# Mutating a minibinder against a peptidase inhibitor family I36 protein

The target was a peptidase inhibitor family I36 protein from Actinomycetes.

Target sequence: MPTAAASASECGGGLVCIFNEANFGGFLGSRGPGIGIMNVSRNANDKMSSWINNTGGHAAWYQHANGGGKCHTMTPFSNNNYVGWWSNDTLTSWRTNRGC

Starting binder sequence: DERLEEIKKLVEKQSENVEVLFVSKNVLLYIENGMIILLLKFKDGNFLSFDFDTAEQTLKYLEKFEPKDEDQREVKKEAIEVVKKELFQ

The predicted pose of the binder on its target:
Amino acid sequence: MPTAAASASECGGGLVCIFNEANFGGFLGSRGPGIGIMNVSRNANDKMSSWINNTGGHAAWYQHANGGGKCHTMTPFSNNNYVGWWSNDTLTSWRTNRGC
Amino acid sequence: DERLEEIKKLVEKQSENVEVLFVSKNVLLYIENGMIILLLKFKDGNFLSFDFDTAEQTLKYLEKFEPKDEDQREVKKEAIEVVKKELFQ
């Protein structure tokens, strides 16, 4: 079964994971589904380059604190190996209880 | 195959304001609360998951995507045709 094998190995099932480096390097944090908007720590702020959503639910990340600014949806069971493909937006807050 | 179809089903169950426009083995295109969501699935298991405000933005950025290999080139080509067909009619 061809899978997002790199995604599965870097991020546990049932979790949404964010990473500092492209291609899922430099783990920054994870959360289970159903959690509302939370700001990342100062050490994780503006550092996300890739993410994995290994949950069956939507998640989202935001350019500013407290769900402010541009919103980016993390579709169930998907990933993005480099968020800089399209923009210079940076993660400051995120949620796992819905998408944008 | 089944992976994007399964994601389509989950998306449809979890949101009242979802309209799926296209699903294939490699491309899923849907609209959620007025945002355009595009997923591209590659043979190596990586996805690219994007959100856009307009059809023009979607096509512009998709055309700028630089594929790394032939698989990504084929998926990009399919995605561009899907976007043109579904968002520009």

All structures and binding changes were computed predictions, not measurements.

## Ile37Thr

The Ile37Thr mutation weakened the modelled interaction, so the starting design remained the baseline. Ile37, on binder strand 3, had only grazed target Thr73 and Thr75. Threonine is smaller and more polar, which may have cost hydrophobic packing, but the mutant could not be placed reliably on the target, leaving the cause uncertain.

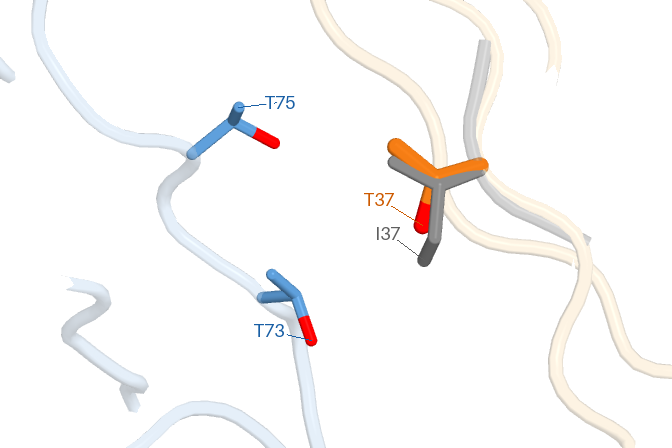
Ile37Thr, overlaid on the baseline pose, with the old side chain gray, the new one orange, and target Thr73 and Thr75 blue. Only one of the repeated predictions is pictured each time, with dashes for its possible hydrogen bonds; only those that persist from model to model count as bonds in the text.

## Phe50Glu

With Phe50Glu, the modelled interaction was essentially unchanged, and the mutation was not kept. On binder strand 4, Phe50 had rested against target Trp86, whereas glutamate formed a hydrogen bond to target Asn80. The polar contact may have roughly repaid the lost aromatic packing.

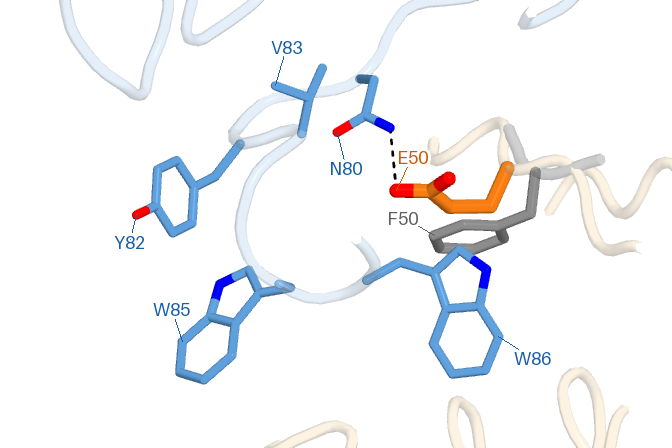
Phe50Glu with target Asn80, Tyr82, Trp85 and Trp86.

## Glu2His and Phe50Gln

Together, Glu2His and Phe50Gln made the modelled interaction much stronger, and this mutant became the baseline. Near the binder's amino terminus, Glu2 had lacked a consistent partner, but histidine lay against target Phe77. Gln50 exchanged phenylalanine's packing for hydrogen bonds to target Asn80 and the Tyr82 backbone. Unlike glutamate, glutamine is neutral and can both donate and accept hydrogen bonds, which may have suited this site. Neither mutation was made alone, however, so the credit could not be divided.

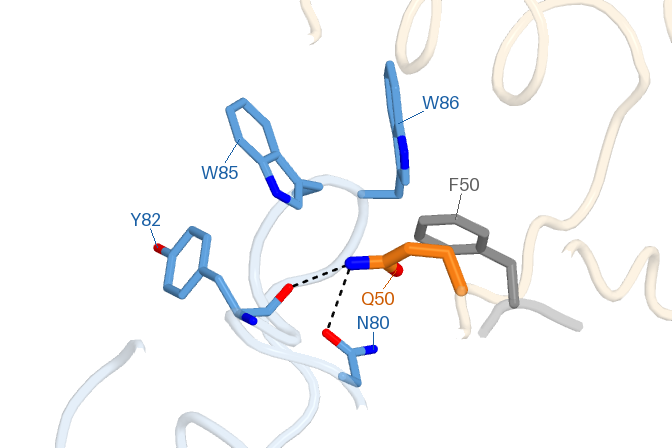
Phe50Gln with target Asn80, Tyr82, Trp85 and Trp86.

## Asn33Asp and Gln50His

Combining Asn33Asp with Gln50His weakened the modelled interaction greatly, and both were discarded. Asn33, in a binder loop, had hydrogen-bonded to the backbone of target Cys100; aspartate, which lacks the amide donor, scarcely made contact. Histidine at binder position 50 likewise lost the bonds to target Asn80 and Tyr82. Either loss could have contributed.

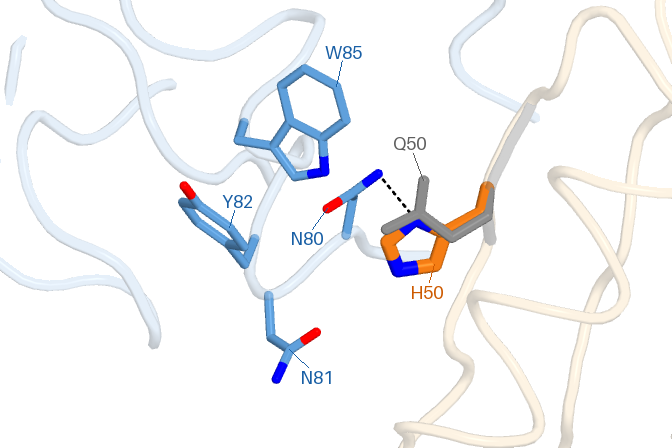
Gln50His with target Asn80, Asn81, Tyr82 and Trp85.

## Asn46Trp and Asp51His

The mutant carrying Asn46Trp and Asp51His, both on strand 4, had a weaker modelled interaction and was set aside. Where Asn46 had made little contact, tryptophan packed against target Phe24 and Asn81 and hydrogen-bonded to Asn79. Binder His51 preserved aspartate's hydrogen bond and packing with target His72. The added contacts may have been outweighed by removal of the negative charge, or by losses elsewhere, including the bond from binder Glu32 to target Thr73.

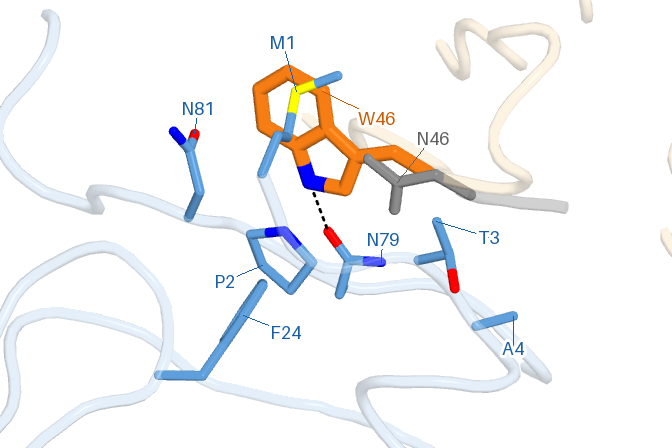
Asn46Trp with target Phe24, Asn79, Asn81 and the target's amino terminus.

## Asn46Arg and Phe47Tyr

Asn46Arg and Phe47Tyr weakened the modelled interaction, leaving the baseline in place. Binder Arg46, like asparagine, only skimmed the target. Its neighbor Tyr47 retained packing against target Ser78 and reached Phe77, but a main-chain hydrogen bond with target Asn79 disappeared. Such bonds align adjacent strands, so the pairing of binder and target strands may have suffered.

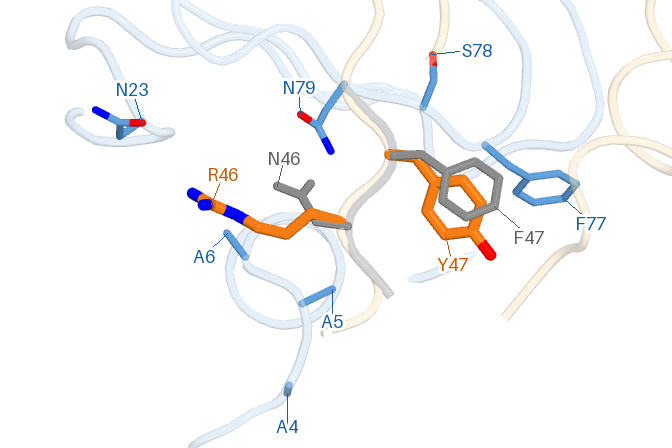
Asn46Arg and Phe47Tyr with target Ala5, Asn23, Phe77, Ser78 and Asn79.

## Gln14Ile

On helix 1, Gln14Ile strengthened the modelled interaction and was carried forward. Glutamine had hydrogen-bonded to the target backbone at Gly56 and His58; isoleucine instead packed against Gly57. Glycine leaves its backbone accessible, and a nonpolar side chain may have covered that surface well. Other contacts shifted too: binder Val11 met target Pro76 and binder Phe65 met target Trp85, while binder Gln50 lost its bond to target Tyr82.

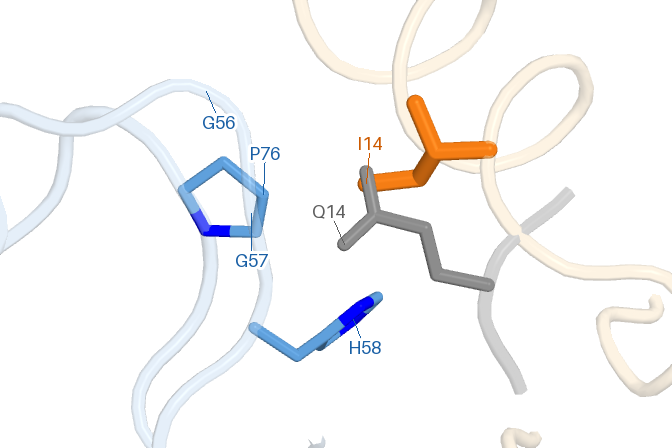
Gln14Ile with target Gly56, Gly57, His58 and Pro76.

## Leu10Phe and Lys60Glu

Pairing Leu10Phe with Lys60Glu gave a weaker modelled interaction, so neither was retained. Leu10, on binder helix 1, had touched target Gly56, Pro76 and Phe77. Phenylalanine reached only Phe77, suggesting that its flat ring fitted less closely. On binder helix 2, Glu60 lay against target Trp86 just as lysine had, although an effect of the charge reversal could not be excluded.

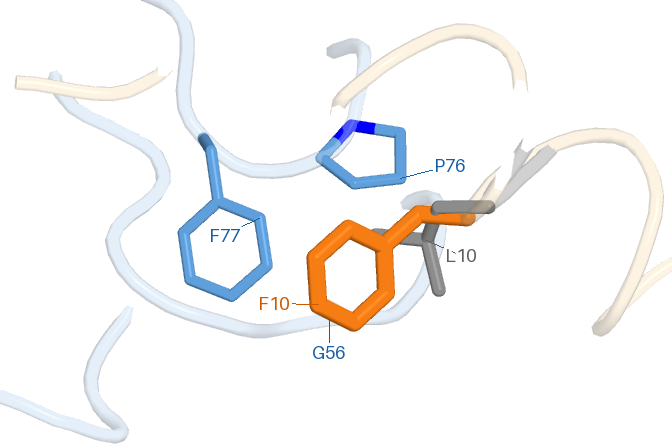
Leu10Phe with target Gly56, Pro76 and Phe77.

## Leu10Ile and Asn46Tyr

After Leu10Ile and Asn46Tyr, the modelled interaction stayed about level, and the baseline stood. Binder Ile10 held on to target Pro76 and Phe77 but lost Gly56. Binder Tyr46 replaced a glancing contact with packing against target Pro2 and Asn81 and a hydrogen bond to the latter. These changes may have cancelled, or each may have mattered little.

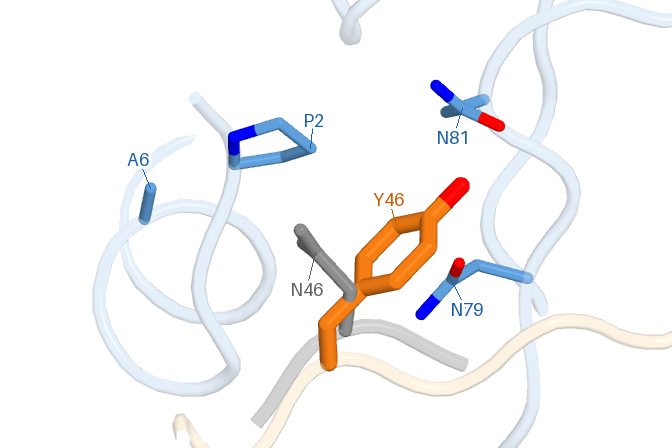
Asn46Tyr with target Pro2, Ala6, Asn79 and Asn81.

## His2Gln and Ile37Thr

His2Gln with Ile37Thr sharply weakened the modelled interaction, and the pair was dropped. Binder Gln2 maintained histidine's packing against target Phe77. Binder Ile37, however, had been seated against target Thr73, and threonine merely brushed Thr75. Binder Val11, Glu32 and Phe65 also lost contacts. Because Ile37Thr had been unfavorable alone, it was the likelier cause, though His2Gln may have added to the effect.

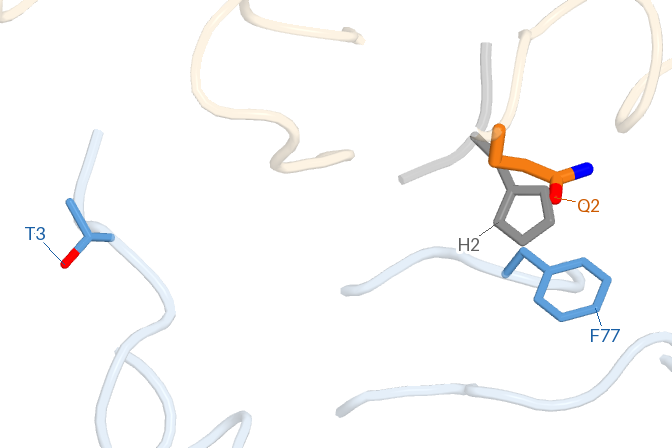
His2Gln with target Thr3 and Phe77.

## Met35Arg and Phe47Val

Met35Arg and Phe47Val made no appreciable difference to the modelled interaction and were not adopted. On binder strand 3, Met35 had packed against target Cys100. Arginine instead bonded to the backbone of target Cys71, while bringing its positive charge near that of target Lys70. Binder Val47 still touched target Ser78 and restored backbone hydrogen bonds to Asn79 that the baseline now lacked. Better strand pairing may have offset charge repulsion.

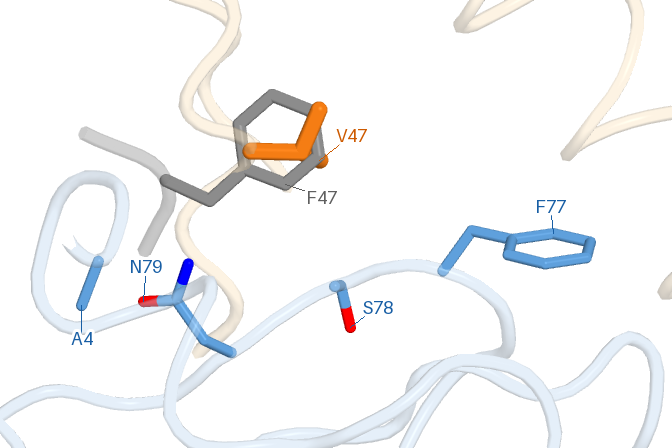
Phe47Val with target Phe77, Ser78 and Asn79.

## Gln50Arg

The single mutation Gln50Arg left the modelled interaction much weaker and was rejected. In the baseline, binder Gln50 hydrogen-bonded to target Asn80 and lay against Trp86. Arginine bonded to both Asn80 and Asn81 but gave up Trp86, and binder Ser49 lost its backbone bond to target Asn80. The longer, charged side chain may have disturbed the adjoining strand contacts.

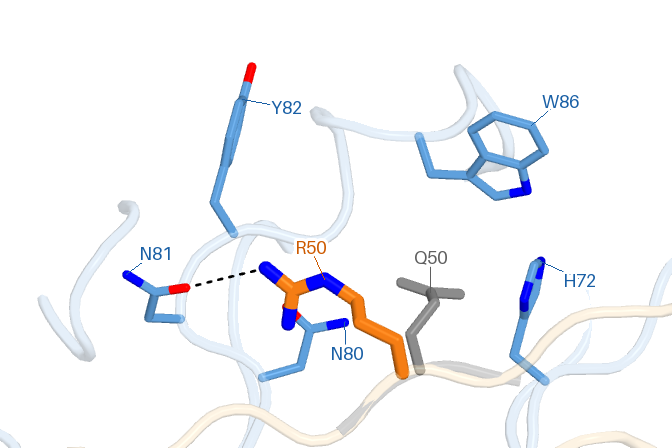
Gln50Arg with target Asn80, Asn81, Tyr82 and Trp86.

## Gln50Val

At the same position, Gln50Val greatly weakened the modelled interaction, so glutamine stayed. Valine, short and without a polar group, hardly reached target Asn80 and lost Trp86. Taken with the phenylalanine, glutamate, histidine and arginine variants, this suggested that the site preferred glutamine's particular combination of reach, neutrality and hydrogen bonding.

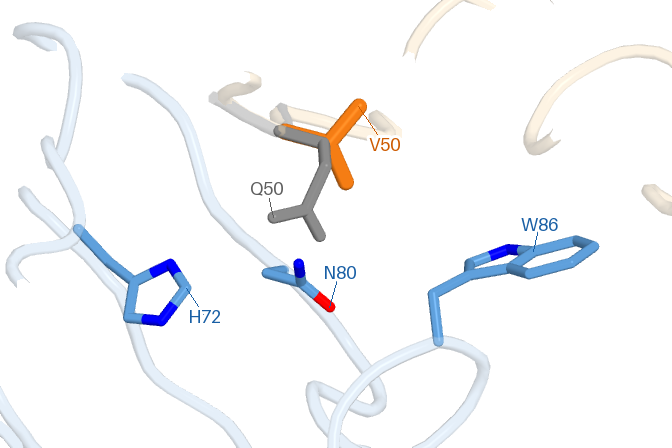
Gln50Val with target His72, Asn80 and Trp86.

## Phe47Ile and Gln57Glu

The mutant bearing Phe47Ile and Gln57Glu showed a stronger modelled interaction and became the baseline. Like valine, binder Ile47 kept the contact with target Ser78 and added backbone hydrogen bonds to Asn79, consistent with the preference of beta-branched residues for strands. On binder helix 2, Glu57 packed against target Trp86, which glutamine had only grazed. Either change could have supplied the gain, which came even though binder His2 lost contact with target Phe77.

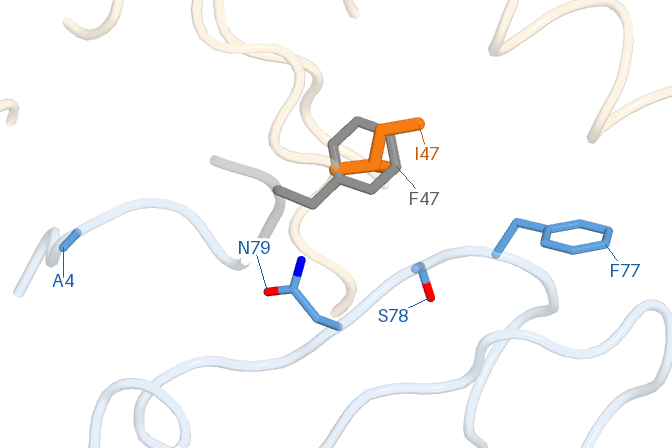
Phe47Ile with target Phe77, Ser78 and Asn79.

## Glu57Leu and Glu66Leu

With Glu57Leu and Glu66Leu, the modelled interaction became far weaker, and both glutamates were retained. Binder Leu57 still lay against target Trp86, and binder loop position 66 had no persistent partner before or after, so the direct contacts did not explain the result. Indirect effects were possible: binder Met35 parted from target Cys100, and binder Lys60 from target Trp86.

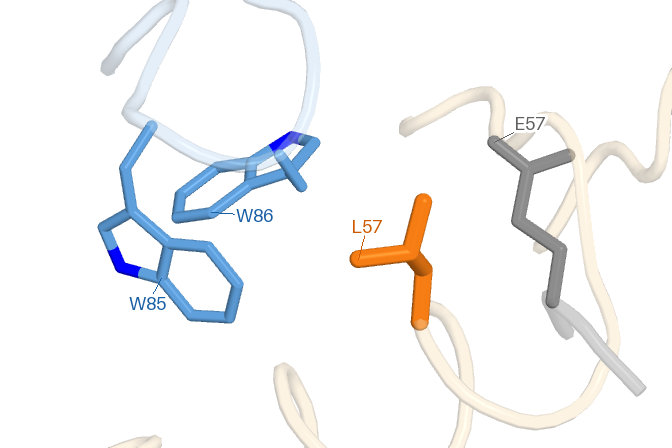
Glu57Leu with target Trp85 and Trp86.

## Ser49Tyr and Lys68Val

Introducing Ser49Tyr and Lys68Val severely weakened the modelled interaction; neither was kept. Ser49, on binder strand 4, had sat against target Trp51 and made backbone bonds to Asn79 and Asn80. Tyrosine added contacts with target Thr73 and Thr75 but lost the Asn80 bond, while binder Leu10 separated from target Gly56, Pro76 and Phe77. The bulky ring may have wedged the surfaces apart. Val68, in a binder loop, only brushed target Met1, though its effect was not isolated.

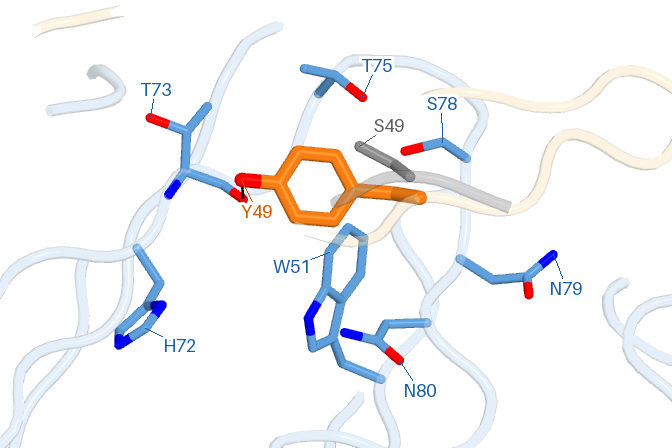
Ser49Tyr with target Trp51, Thr73, Thr75, Asn79 and Asn80.

## Tyr30Phe and Asp51Ser

Tyr30Phe and Asp51Ser produced a weaker modelled interaction, and the baseline was unchanged. On binder strand 2, Phe30 still packed against target Thr75 but, lacking tyrosine's hydroxyl, lost the hydrogen bonds to His58 and Thr75. The shorter binder Ser51 gave up both bonding and packing with target His72. New bonds from binder Ser15 and Glu32 to target His58 apparently did not compensate.

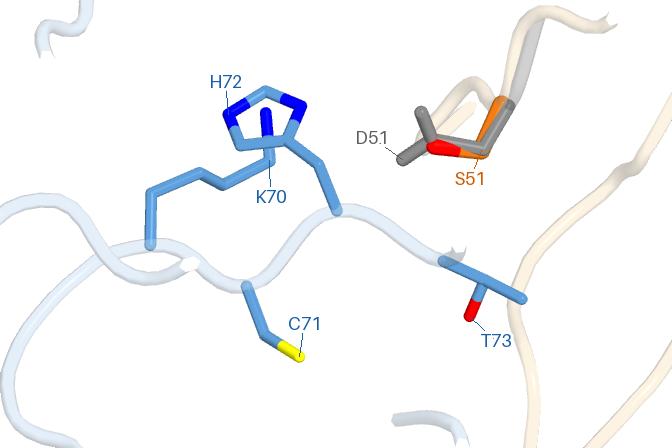
Asp51Ser with target Lys70, Cys71, His72 and Thr73.

## Val11Ile and Leu48Asn

Val11Ile and Leu48Asn left the modelled interaction much as it was and were not carried forward. On binder helix 1, Ile11 touched target His58 and Pro76, as valine had. On binder strand 4, Asn48 traded leucine's packing against target Asn80 for a hydrogen bond to Asn81. Both exchanges appeared tolerable, at least in combination.

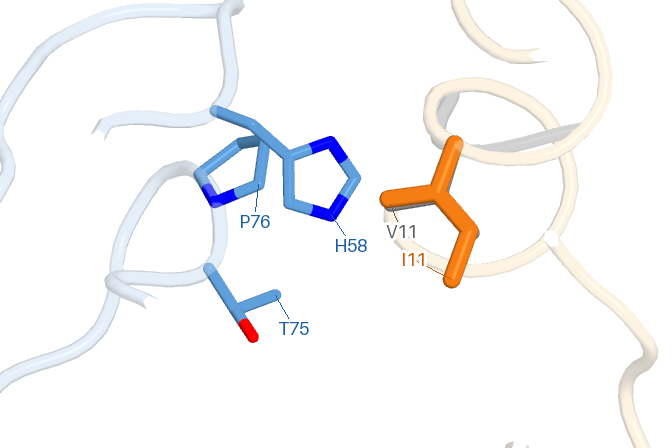
Val11Ile with target His58, Thr75 and Pro76.

## Glu2His, Gln14Ile, Phe47Ile, Phe50Gln and Gln57Glu combined

The best design carried these five mutations. Its modelled interaction was much stronger than that of the starting binder, and its interface was predicted with confidence.

Final binder sequence: DHRLEEIKKLVEKISENVEVLFVSKNVLLYIENGMIILLLKFKDGNILSQDFDTAEETLKYLEKFEPKDEDQREVKKEAIEVVKKELFQ

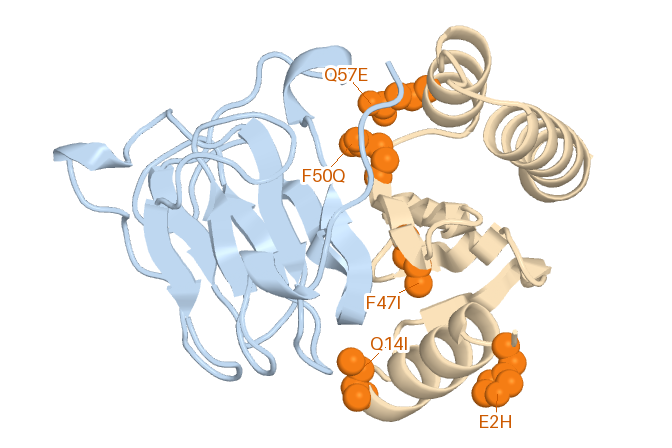
The final complex, with the target pale blue, the binder pale orange and the mutated side chains as orange spheres.

The predictions favored a binder whose strand 4 paired with the target around Asn79 and Asn80. On that binder strand, they preferred beta-branched isoleucine at 47, small serine at 49, glutamine at 50, and aspartate at 51 facing target His72.

Around the strand, they favored aliphatic side chains at binder positions 10, 11 and 14, covering target Gly56 to His58, Pro76 and Phe77, and isoleucine at binder position 37 against target Thr73. Binder Tyr30 and Asn33 supplied hydrogen bonds, while binder Glu57, Lys60, Tyr61 and Phe65 lined target Trp85 and Trp86. Many of these preferences rested on paired mutations or contacts alone and were therefore tentative.

The predictions argued most clearly against threonine at binder position 37 and arginine or valine at 50, and less directly against bulk at 49. Large side chains at 46 brought no net benefit in the pairs tested, and extra contacts generally did not help when strand pairing or existing packing was lost.